A nanobody against Replication factor A protein 3

A leucine on one strand of the target sat where two of the nanobody's binding loops met, with an isoleucine and a pair of alanines nearby and acidic residues to either side. That patch belonged to Replication factor A protein 3 from Cafeteria roenbergensis, possibly represented here by just one domain. All the structures and outcomes were model predictions, and experiments might show different effects on binding.

The target sequence: MAASGASSGDAAMPAVPRVNGAMLAGHQGKLVTLVGKITSVSGSTLTLEASDSESVTVHLLSDSALASGERPTDFVEIIGMVAEDGSVREQLAAFLPTGGTPFDLATYNEVVCLAADKFAPLFRD

The starting nanobody: EVQLVESGGGLVQTGDSLRLSCAASGSFSSFDAMAWFRQAPGKQRELVARVKADGTTYYADFAKVRFTISRDTAKQTVYLQMSSLRPEDTAVYYCAVATGYALYWGQGTQVTVSS

In silico complex, binder last:
Amino acid sequence: MAASGASSGDAAMPAVPRVNGAMLAGHQGKLVTLVGKITSVSGSTLTLEASDSESVTVHLLSDSALASGERPTDFVEIIGMVAEDGSVREQLAAFLPTGGTPFDLATYNEVVCLAADKFAPLFRD
Amino acid sequence: EVQLVESGGGLVQTGDSLRLSCAASGSFSSFDAMAWFRQAPGKQRELVARVKADGTTYYADFAKVRFTISRDTAKQTVYLQMSSLRPEDTAVYYCAVATGYALYWGQGTQVTVSS
Repeated sequence: MAASGASSGDAAMPAVPRVNGAMLAGHQGKLVTLVGKITSVSGSTLTLEASDSESVTVHLLSDSALASGERPTDFVEIIGMVAEDGSVREQLAAFLPTGGTPFDLATYNEVVCLAADKFAPLFRD
Repeated sequence: EVQLVESGGGLVQTGDSLRLSCAASGSFSSFDAMAWFRQAPGKQRELVARVKADGTTYYADFAKVRFTISRDTAKQTVYLQMSSLRPEDTAVYYCAVATGYALYWGQGTQVTVSS
């Protein structure tokens, strides 16, 4: 899990911000961290259900483990570059450990939205 | 849980070479991929190079000729050999690792190339 970039003395946005699908249009040409559920794989592309339920097209690396028919889970974390058409080009990825239960995308999305509102360092207990 | 420590940065002159190291520590069985990213002041972070567990490498266009990524699996270390350095290579260089379960970032090492 990439927790870097959050610091109390820094008001700047994280260098590789965690985003949902709706935020992609605001990050064209930038590197982001995207979490979601794989819904389909077709050739070198993958459709991801982002944490806000938006459908995102991901262009995979030619040797991407995400394209495998035998994945340990459908939940993934992707560092990728946002293209002008709103798709994401994979740079680095990992499968999220789920322990047999689905990853809670809705709760994750609430965290993403709080970070975007710049209240992330003051999360309520 | 993995901790990444980058080293080897510093102030160098145009044309110099420099080797960055990223040492991984913690409890893990193997890495799926290890990568270097960089971030220049006022710019966004960008991929420099990536190496997978099977040795497959990828380089950004700016790095293809001048930079070489390699790994030492016995030491759990990834290297970035940089040659013919230019002022535009000035940046903080970050190590990143995919373990199959998570993505980890190092804290970065500064490279400054003067003319």

Counting sequentially along each chain, with no antibody numbering scheme, the leucine was the target's Leu92. The binder's Leu103, in CDR3, lay against it and the neighbouring strand residues. From CDR2, Arg50 also reached Leu92, while Lys52 met the target's Asp63. The binder's framework covered the target's Val16, Lys30, Leu31 and Ile79. Every substitution was made in the binder, and each variant was compared with the reference, meaning the best design so far.

We begin with A98V in CDR3, where the alanine only grazed the target's Leu92 and Ala93. By the score, this variant was inferior to the start. The model could not place it with confidence, so there were no new contacts to read. A branched side chain may have been awkward in these particular surroundings.

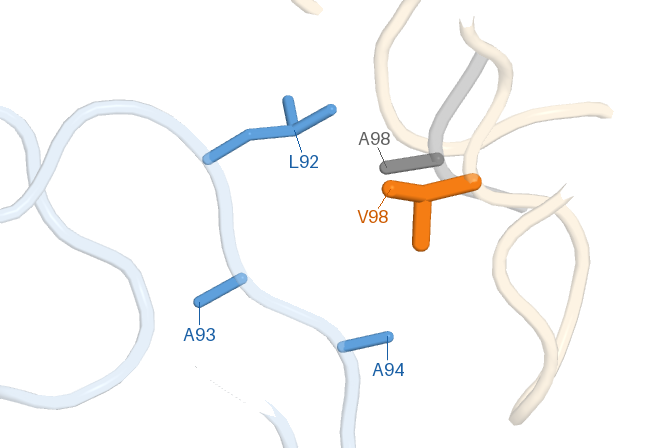
A98V beside the target's Leu92, Ala93 and Ala94, with the old side chain gray, the new one orange and target residues blue. Dashes in these pictures mark polar contacts in a single prediction; a bond that most other predictions lack is treated as absent in the text.

The next variant paired T56D with L103E. The binder's Thr56, in CDR2, brushed the target's Asp63, and Leu103 rested on Glu77, Ile79, Leu92, Ala93 and Ala94. The pair proved far inferior by the score, and no reliable pose emerged. Each substitution put an acid near a target acid, and one also set a charge on a greasy surface, so either could have been responsible.

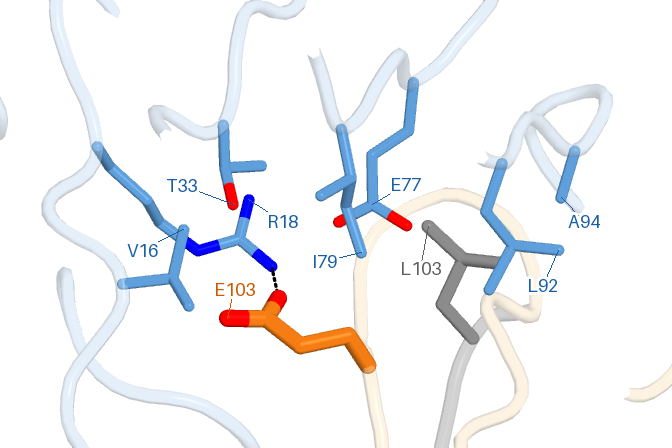
L103E among target residues including Glu77, Ile79, Leu92 and Ala94.

A33L in CDR1 came with A98D. Both alanines lightly touched the target's Leu92, and Ala98 also reached Ala93. The score marked this variant as far inferior, and its placement was uncertain. Crowding by the leucine and burial of the aspartate's charge were both plausible causes.

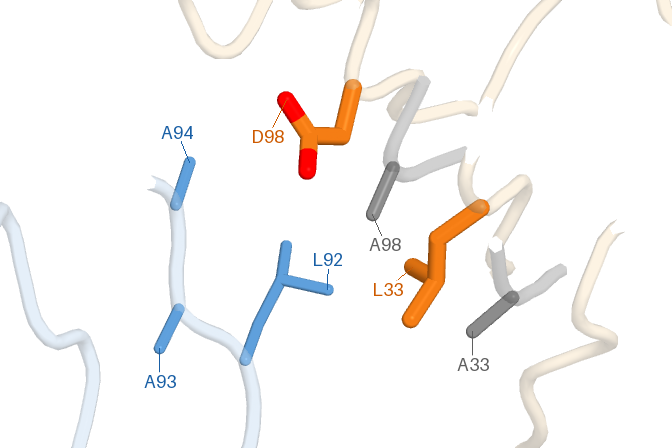
A33L and A98D near the target's Leu92, Ala93 and Ala94.

In CDR2, R50M and K52Y replaced an arginine lying on the target's Leu61 and Leu92 and a lysine hydrogen-bonded to the backbone of Asp63. The result was far inferior by the score, with no trustworthy pose. Removing both positive charges beside a target aspartate probably cost the loop its polar attachment.

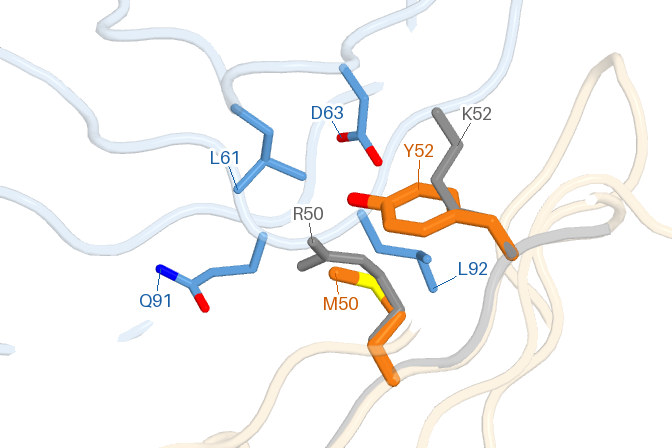
R50M and K52Y laid onto the earlier pose, with the target's Leu61, Asp63, Gln91 and Leu92.

Then came D32E and L103I. Asp32, in CDR1, had no consistent contact with the target, whereas Leu103 covered the patch around Ile79 and Leu92. This variant was superior by the score and became the reference, carrying both substitutions forward. Glu32 still made no lasting contact, and Ile103 met the same residues as the leucine had. Isoleucine branches nearer the backbone and may have fitted the strands better, but the contacts did not explain the gain or say which substitution earned it.

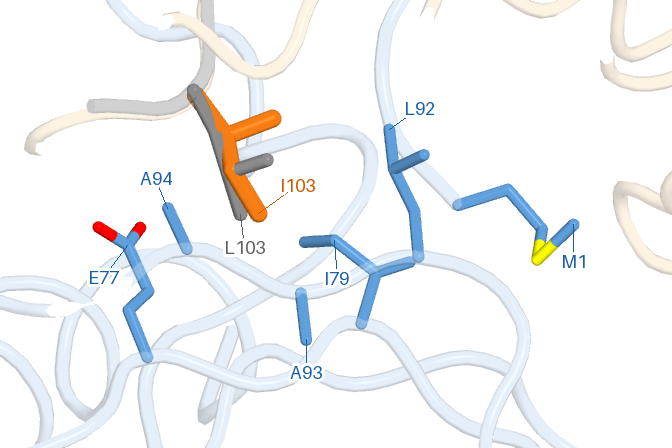
L103I against the target's Glu77, Ile79, Leu92, Ala93 and Ala94.

A98F changed an alanine that now sat against the target's Leu92. By the score it was far inferior, and the model found no convincing placement. An aromatic ring was probably too large for the space between CDR3 and the strand.

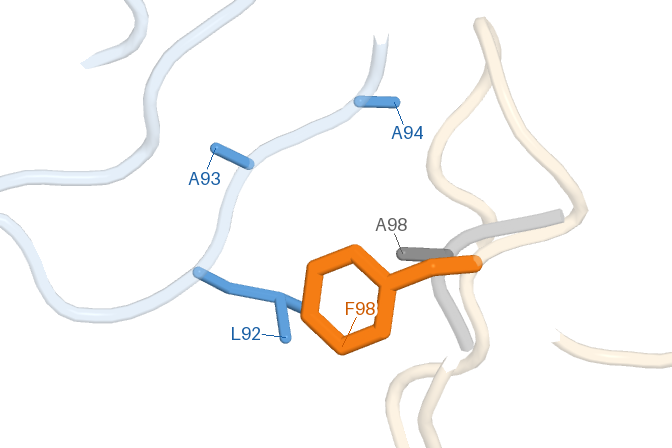
A98F laid onto the earlier pose, beside the target's Leu92, Ala93 and Ala94.

R50Y and G100N were tried together. In this reference, the binder's Arg50 formed a salt bridge with the target's Asp63 while leaning on Leu92, and Gly100, in CDR3, skimmed Phe95. The variant came out far inferior by the score and lacked a dependable pose. Tyrosine could not supply the salt bridge, a likely cost, although the glycine substitution might have contributed.

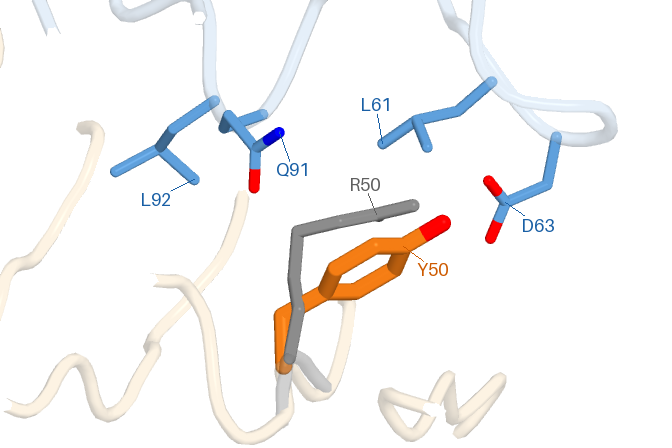
R50Y laid onto the earlier pose, near the target's Leu61, Asp63, Gln91 and Leu92.

A98V returned, this time with Y58I. The binder's Tyr58, in CDR2, lay on the target's Leu61, and Ala98 on Leu92. The score rated this pair superior, and both were kept in a new reference. Ile58 stayed on Leu61, Val98 reached Ala94 as well as Leu92, and the binder's Ala35 gained a contact with Leu92. Closer nonpolar packing was a reasonable explanation, though neither substitution could claim it alone. Since A98V had done harm in the starting design, its effect appeared to depend on the residues around it.

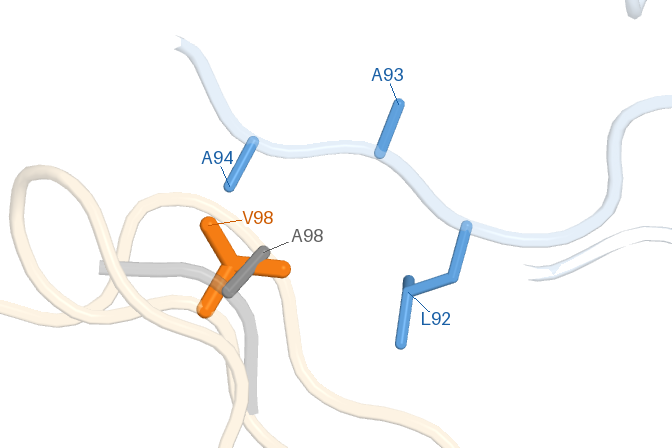
A98V with the target's Leu92, Ala93 and Ala94.

I58L and I103D altered the isoleucine on the target's Leu61 and the one on the patch around Leu92. This combination was far inferior by the score. The pose moved, though Leu58 still met Leu61. Asp103 formed a salt bridge with the target's Arg18 and kept touching Ile79, but it sat near the like charge of Glu77 and no longer covered Leu92, Ala93 or Ala94. The new bridge was probably poor compensation for that repulsion and the lost packing.

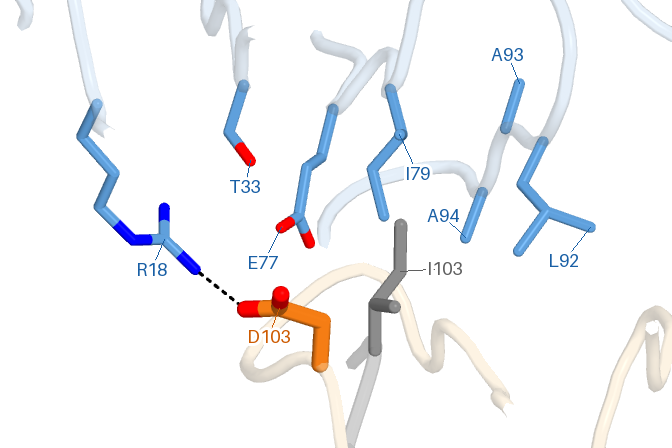
I103D among target residues including Arg18, Glu77, Ile79 and Leu92.

Within CDR3, G100S and I103A replaced the glycine at the fringe of the target's Phe95 and the isoleucine spanning Ile79 and Leu92. The score put the variant down as far inferior, and its pose was unresolved. Alanine likely left the hydrophobic patch underfilled, though an effect of the serine could not be excluded.

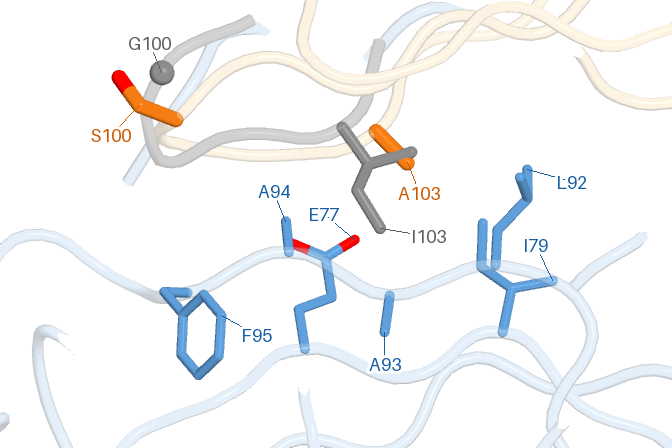
G100S and I103A near the target's Glu77, Ile79, Leu92, Ala94 and Phe95.

R50S, made alone, removed the arginine that bridged to the target's Asp63 and lay along Leu92. It was far inferior by the score, and the binder could no longer be placed reliably. Here the loss belonged to one position. Arginine offers a long hydrocarbon stem and a charged tip, which seemed to suit a leucine and an aspartate so close together, and serine offers neither.

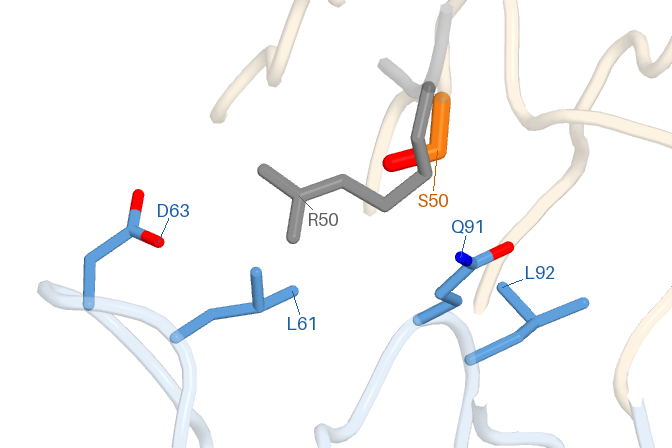
R50S beside the target's Leu61, Asp63, Gln91 and Leu92.

V98Y and I103Y put tyrosines where the valine had touched the target's Leu92 and Ala94 and the isoleucine had covered those residues and their neighbours. By the score the outcome was far inferior, without a credible pose. Two large rings aimed at the same stretch of strand probably overcrowded it.

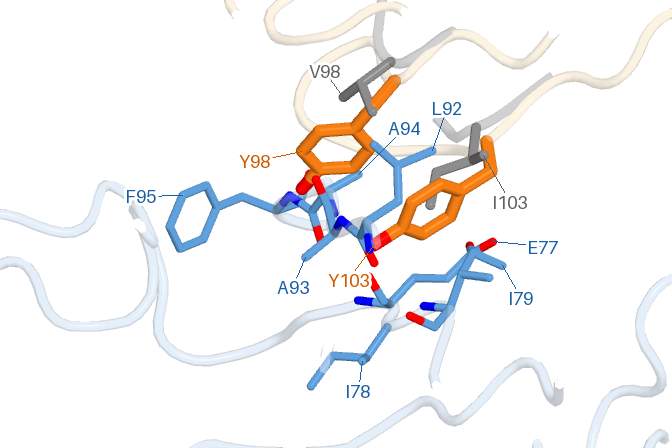
V98Y and I103Y laid onto the earlier pose, with target residues including Glu77, Ile79, Leu92 and Ala94.

Further along CDR3, Y101V replaced a tyrosine resting on the target's Pro97. The score was essentially unchanged, and the reference stood. Valine also lay on Pro97, suggesting that this contact needed some nonpolar surface but neither the ring nor its hydroxyl.

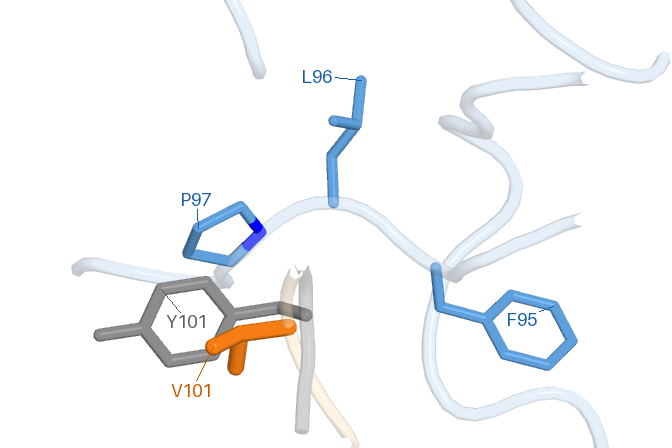
Y101V near the target's Phe95, Leu96 and Pro97.

K52R and I58R changed the lysine bonded to the backbone of the target's Asp63 and the isoleucine on Leu61. The variant was far inferior by the score. Yet Arg52 kept the backbone bond, and Arg58 stayed on Leu61 while adding a hydrogen bond to Ser62 and a salt bridge with Asp63. These contacts did not account for the loss. Clustering arginines near the binder's Arg50 may have carried a cost, but that was conjecture.

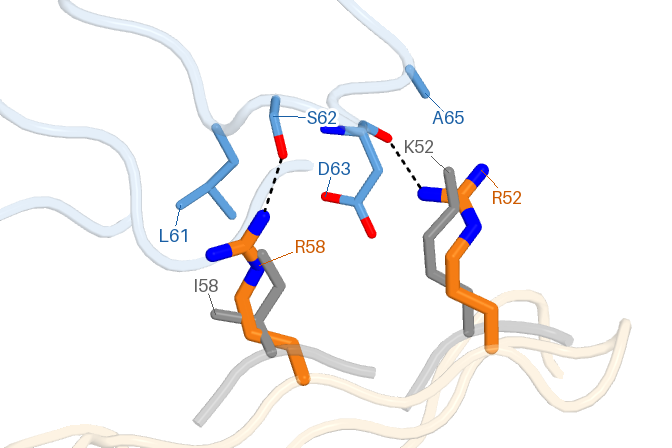
K52R and I58R with the target's Leu61, Ser62, Asp63 and Ala65.

A102G removed the methyl group of a CDR3 alanine that just reached the target's Ala94. Superior by the score, this variant took over as the reference. Gly102 made only glancing contacts with Glu77, Ala94, Phe95 and Leu96, but the backbone of the binder's adjacent Ile103 gained a hydrogen bond to Glu77. Glycine's small size and flexibility probably let the loop settle into position for that bond.

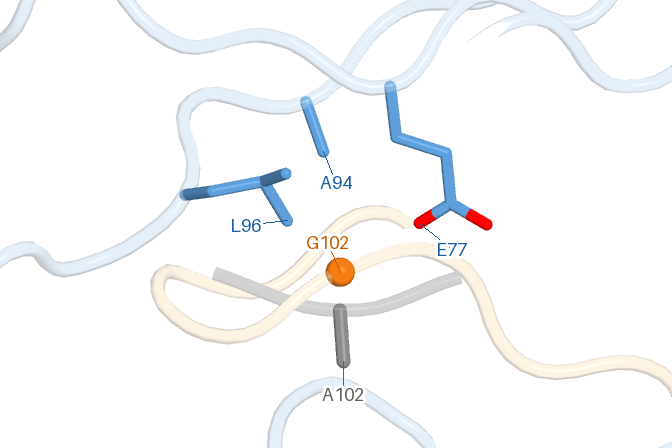
A102G near the target's Glu77, Ala94 and Leu96.

R50L was combined with Y104F. The arginine still engaged the target's Asp63 and Leu92, while Tyr104, in CDR3, had no regular partner on the target. The score showed the pair to be far inferior, and no clear pose was found. Given the serine result, position 50 was the likelier cause, which suggested that a hydrophobic side chain without the charge was not enough.

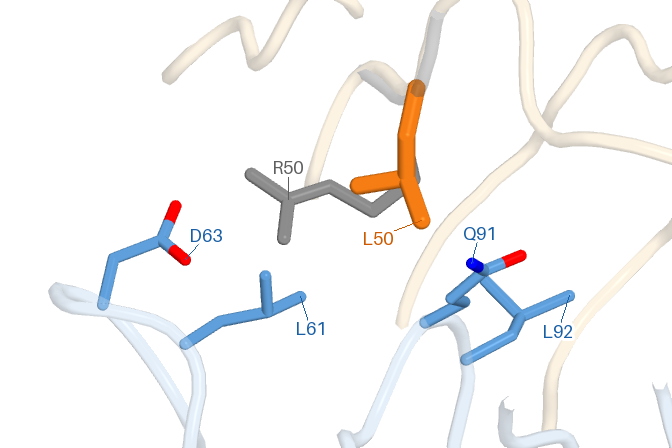
R50L laid onto the earlier pose, beside the target's Leu61, Asp63, Gln91 and Leu92.

G100N reappeared alongside Y101I. Gly100 now brushed the target's Phe95, Leu96 and Pro97, and Tyr101 lay on Pro97. This variant was about level with the reference by the score and was not adopted. Asn100 grazed Phe95 and Pro97, and Ile101 kept the proline contact. This part of the loop seemed tolerant, which pointed to R50Y as the trouble in the earlier pairing with G100N, although the background had since changed.

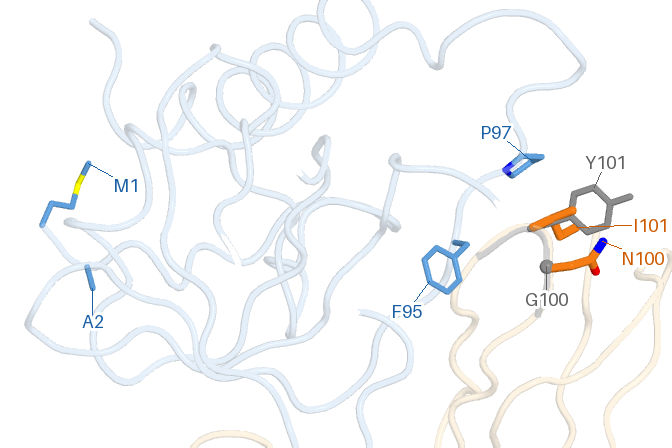
G100N and Y101I with target residues including Phe95 and Pro97.

I103F replaced the isoleucine that covered the patch around the target's Leu92 and whose backbone bonded to Glu77. By the score, phenylalanine was far inferior. It touched all the same residues and added Ile78, but the backbone hydrogen bond was gone. The ring may have pushed the loop out of position, so that wider contact made for a poorer fit.

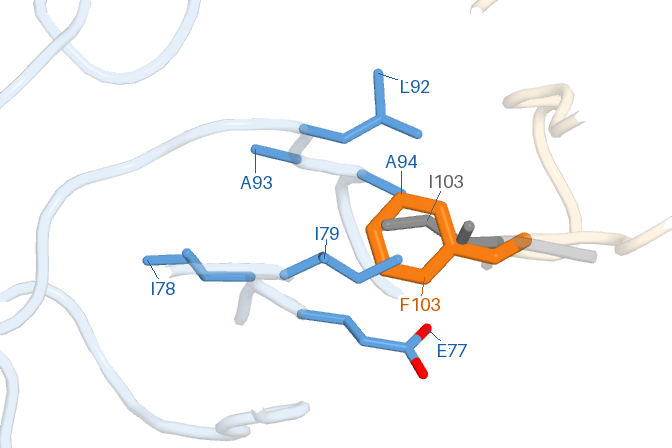
I103F against the target's Glu77, Ile78, Ile79, Leu92, Ala93 and Ala94.

V98A restored the original alanine in place of the valine lying on the target's Leu92 and Ala94. The score made little distinction between the two, and valine was retained. Ala98 touched both residues too, and the binder's Lys52 now also packed against Asp63. Valine was thus dispensable in this background, hinting that Y58I had mattered more in their shared gain.

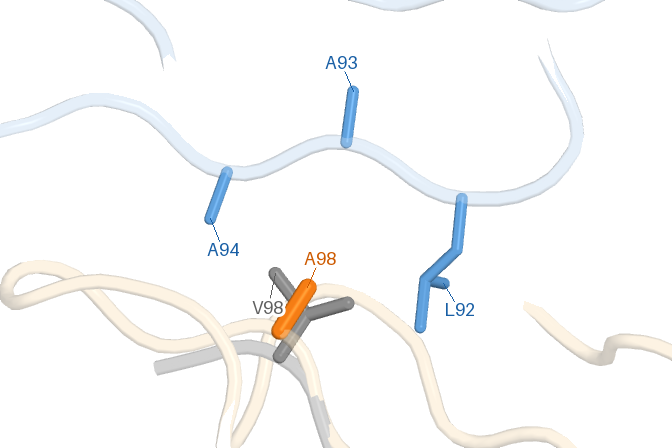
V98A beside the target's Leu92, Ala93 and Ala94.

The best design overall carried D32E, Y58I, A98V, A102G and L103I. It was far superior to the start by the score, and its interface was predicted with confidence.

Its sequence: EVQLVESGGGLVQTGDSLRLSCAASGSFSSFEAMAWFRQAPGKQRELVARVKADGTTIYADFAKVRFTISRDTAKQTVYLQMSSLRPEDTAVYYCAVVTGYGIYWGQGTQVTVSS

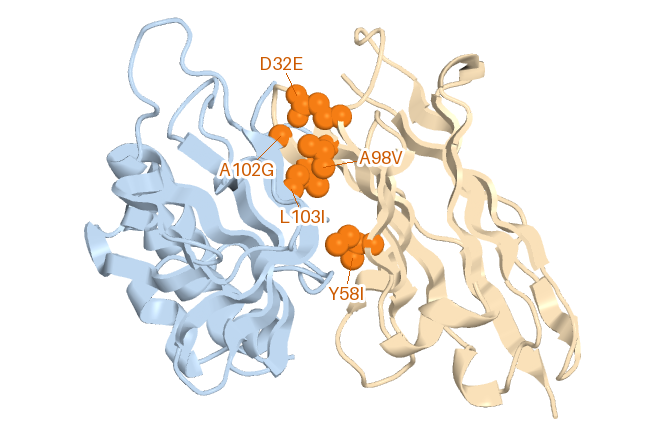
The final complex, with the target pale blue, the binder pale orange and side chains that differ from the start as orange spheres.

So what did this target want? The predictions favored a medium-sized, branched hydrophobic residue at binder position 103, with isoleucine in the best design, covering the target's Ile79, Leu92, Ala93 and Ala94. They favored glycine at 102, which appeared to let the backbone bond to Glu77. They also favored arginine at 50, spanning Leu92 and Asp63, and every variant without it fared far worse.

Around that core, the preferred designs had lysine at 52 on the backbone of Asp63, isoleucine at 58 on Leu61, and alanine or valine at 98, depending on context. Positions 100 and 101 allowed more freedom. The binder's Phe37, Gln44, Arg45, Leu47 and Trp105 supplied framework contacts but were never varied. The predictions argued against acids or aromatic rings at 98 and 103, alanine at 103, and paired arginines at 52 and 58, though several of these were seen only in combination. Predicted binding was best served by a close fit around Leu92, and extra contacts alone did not secure it.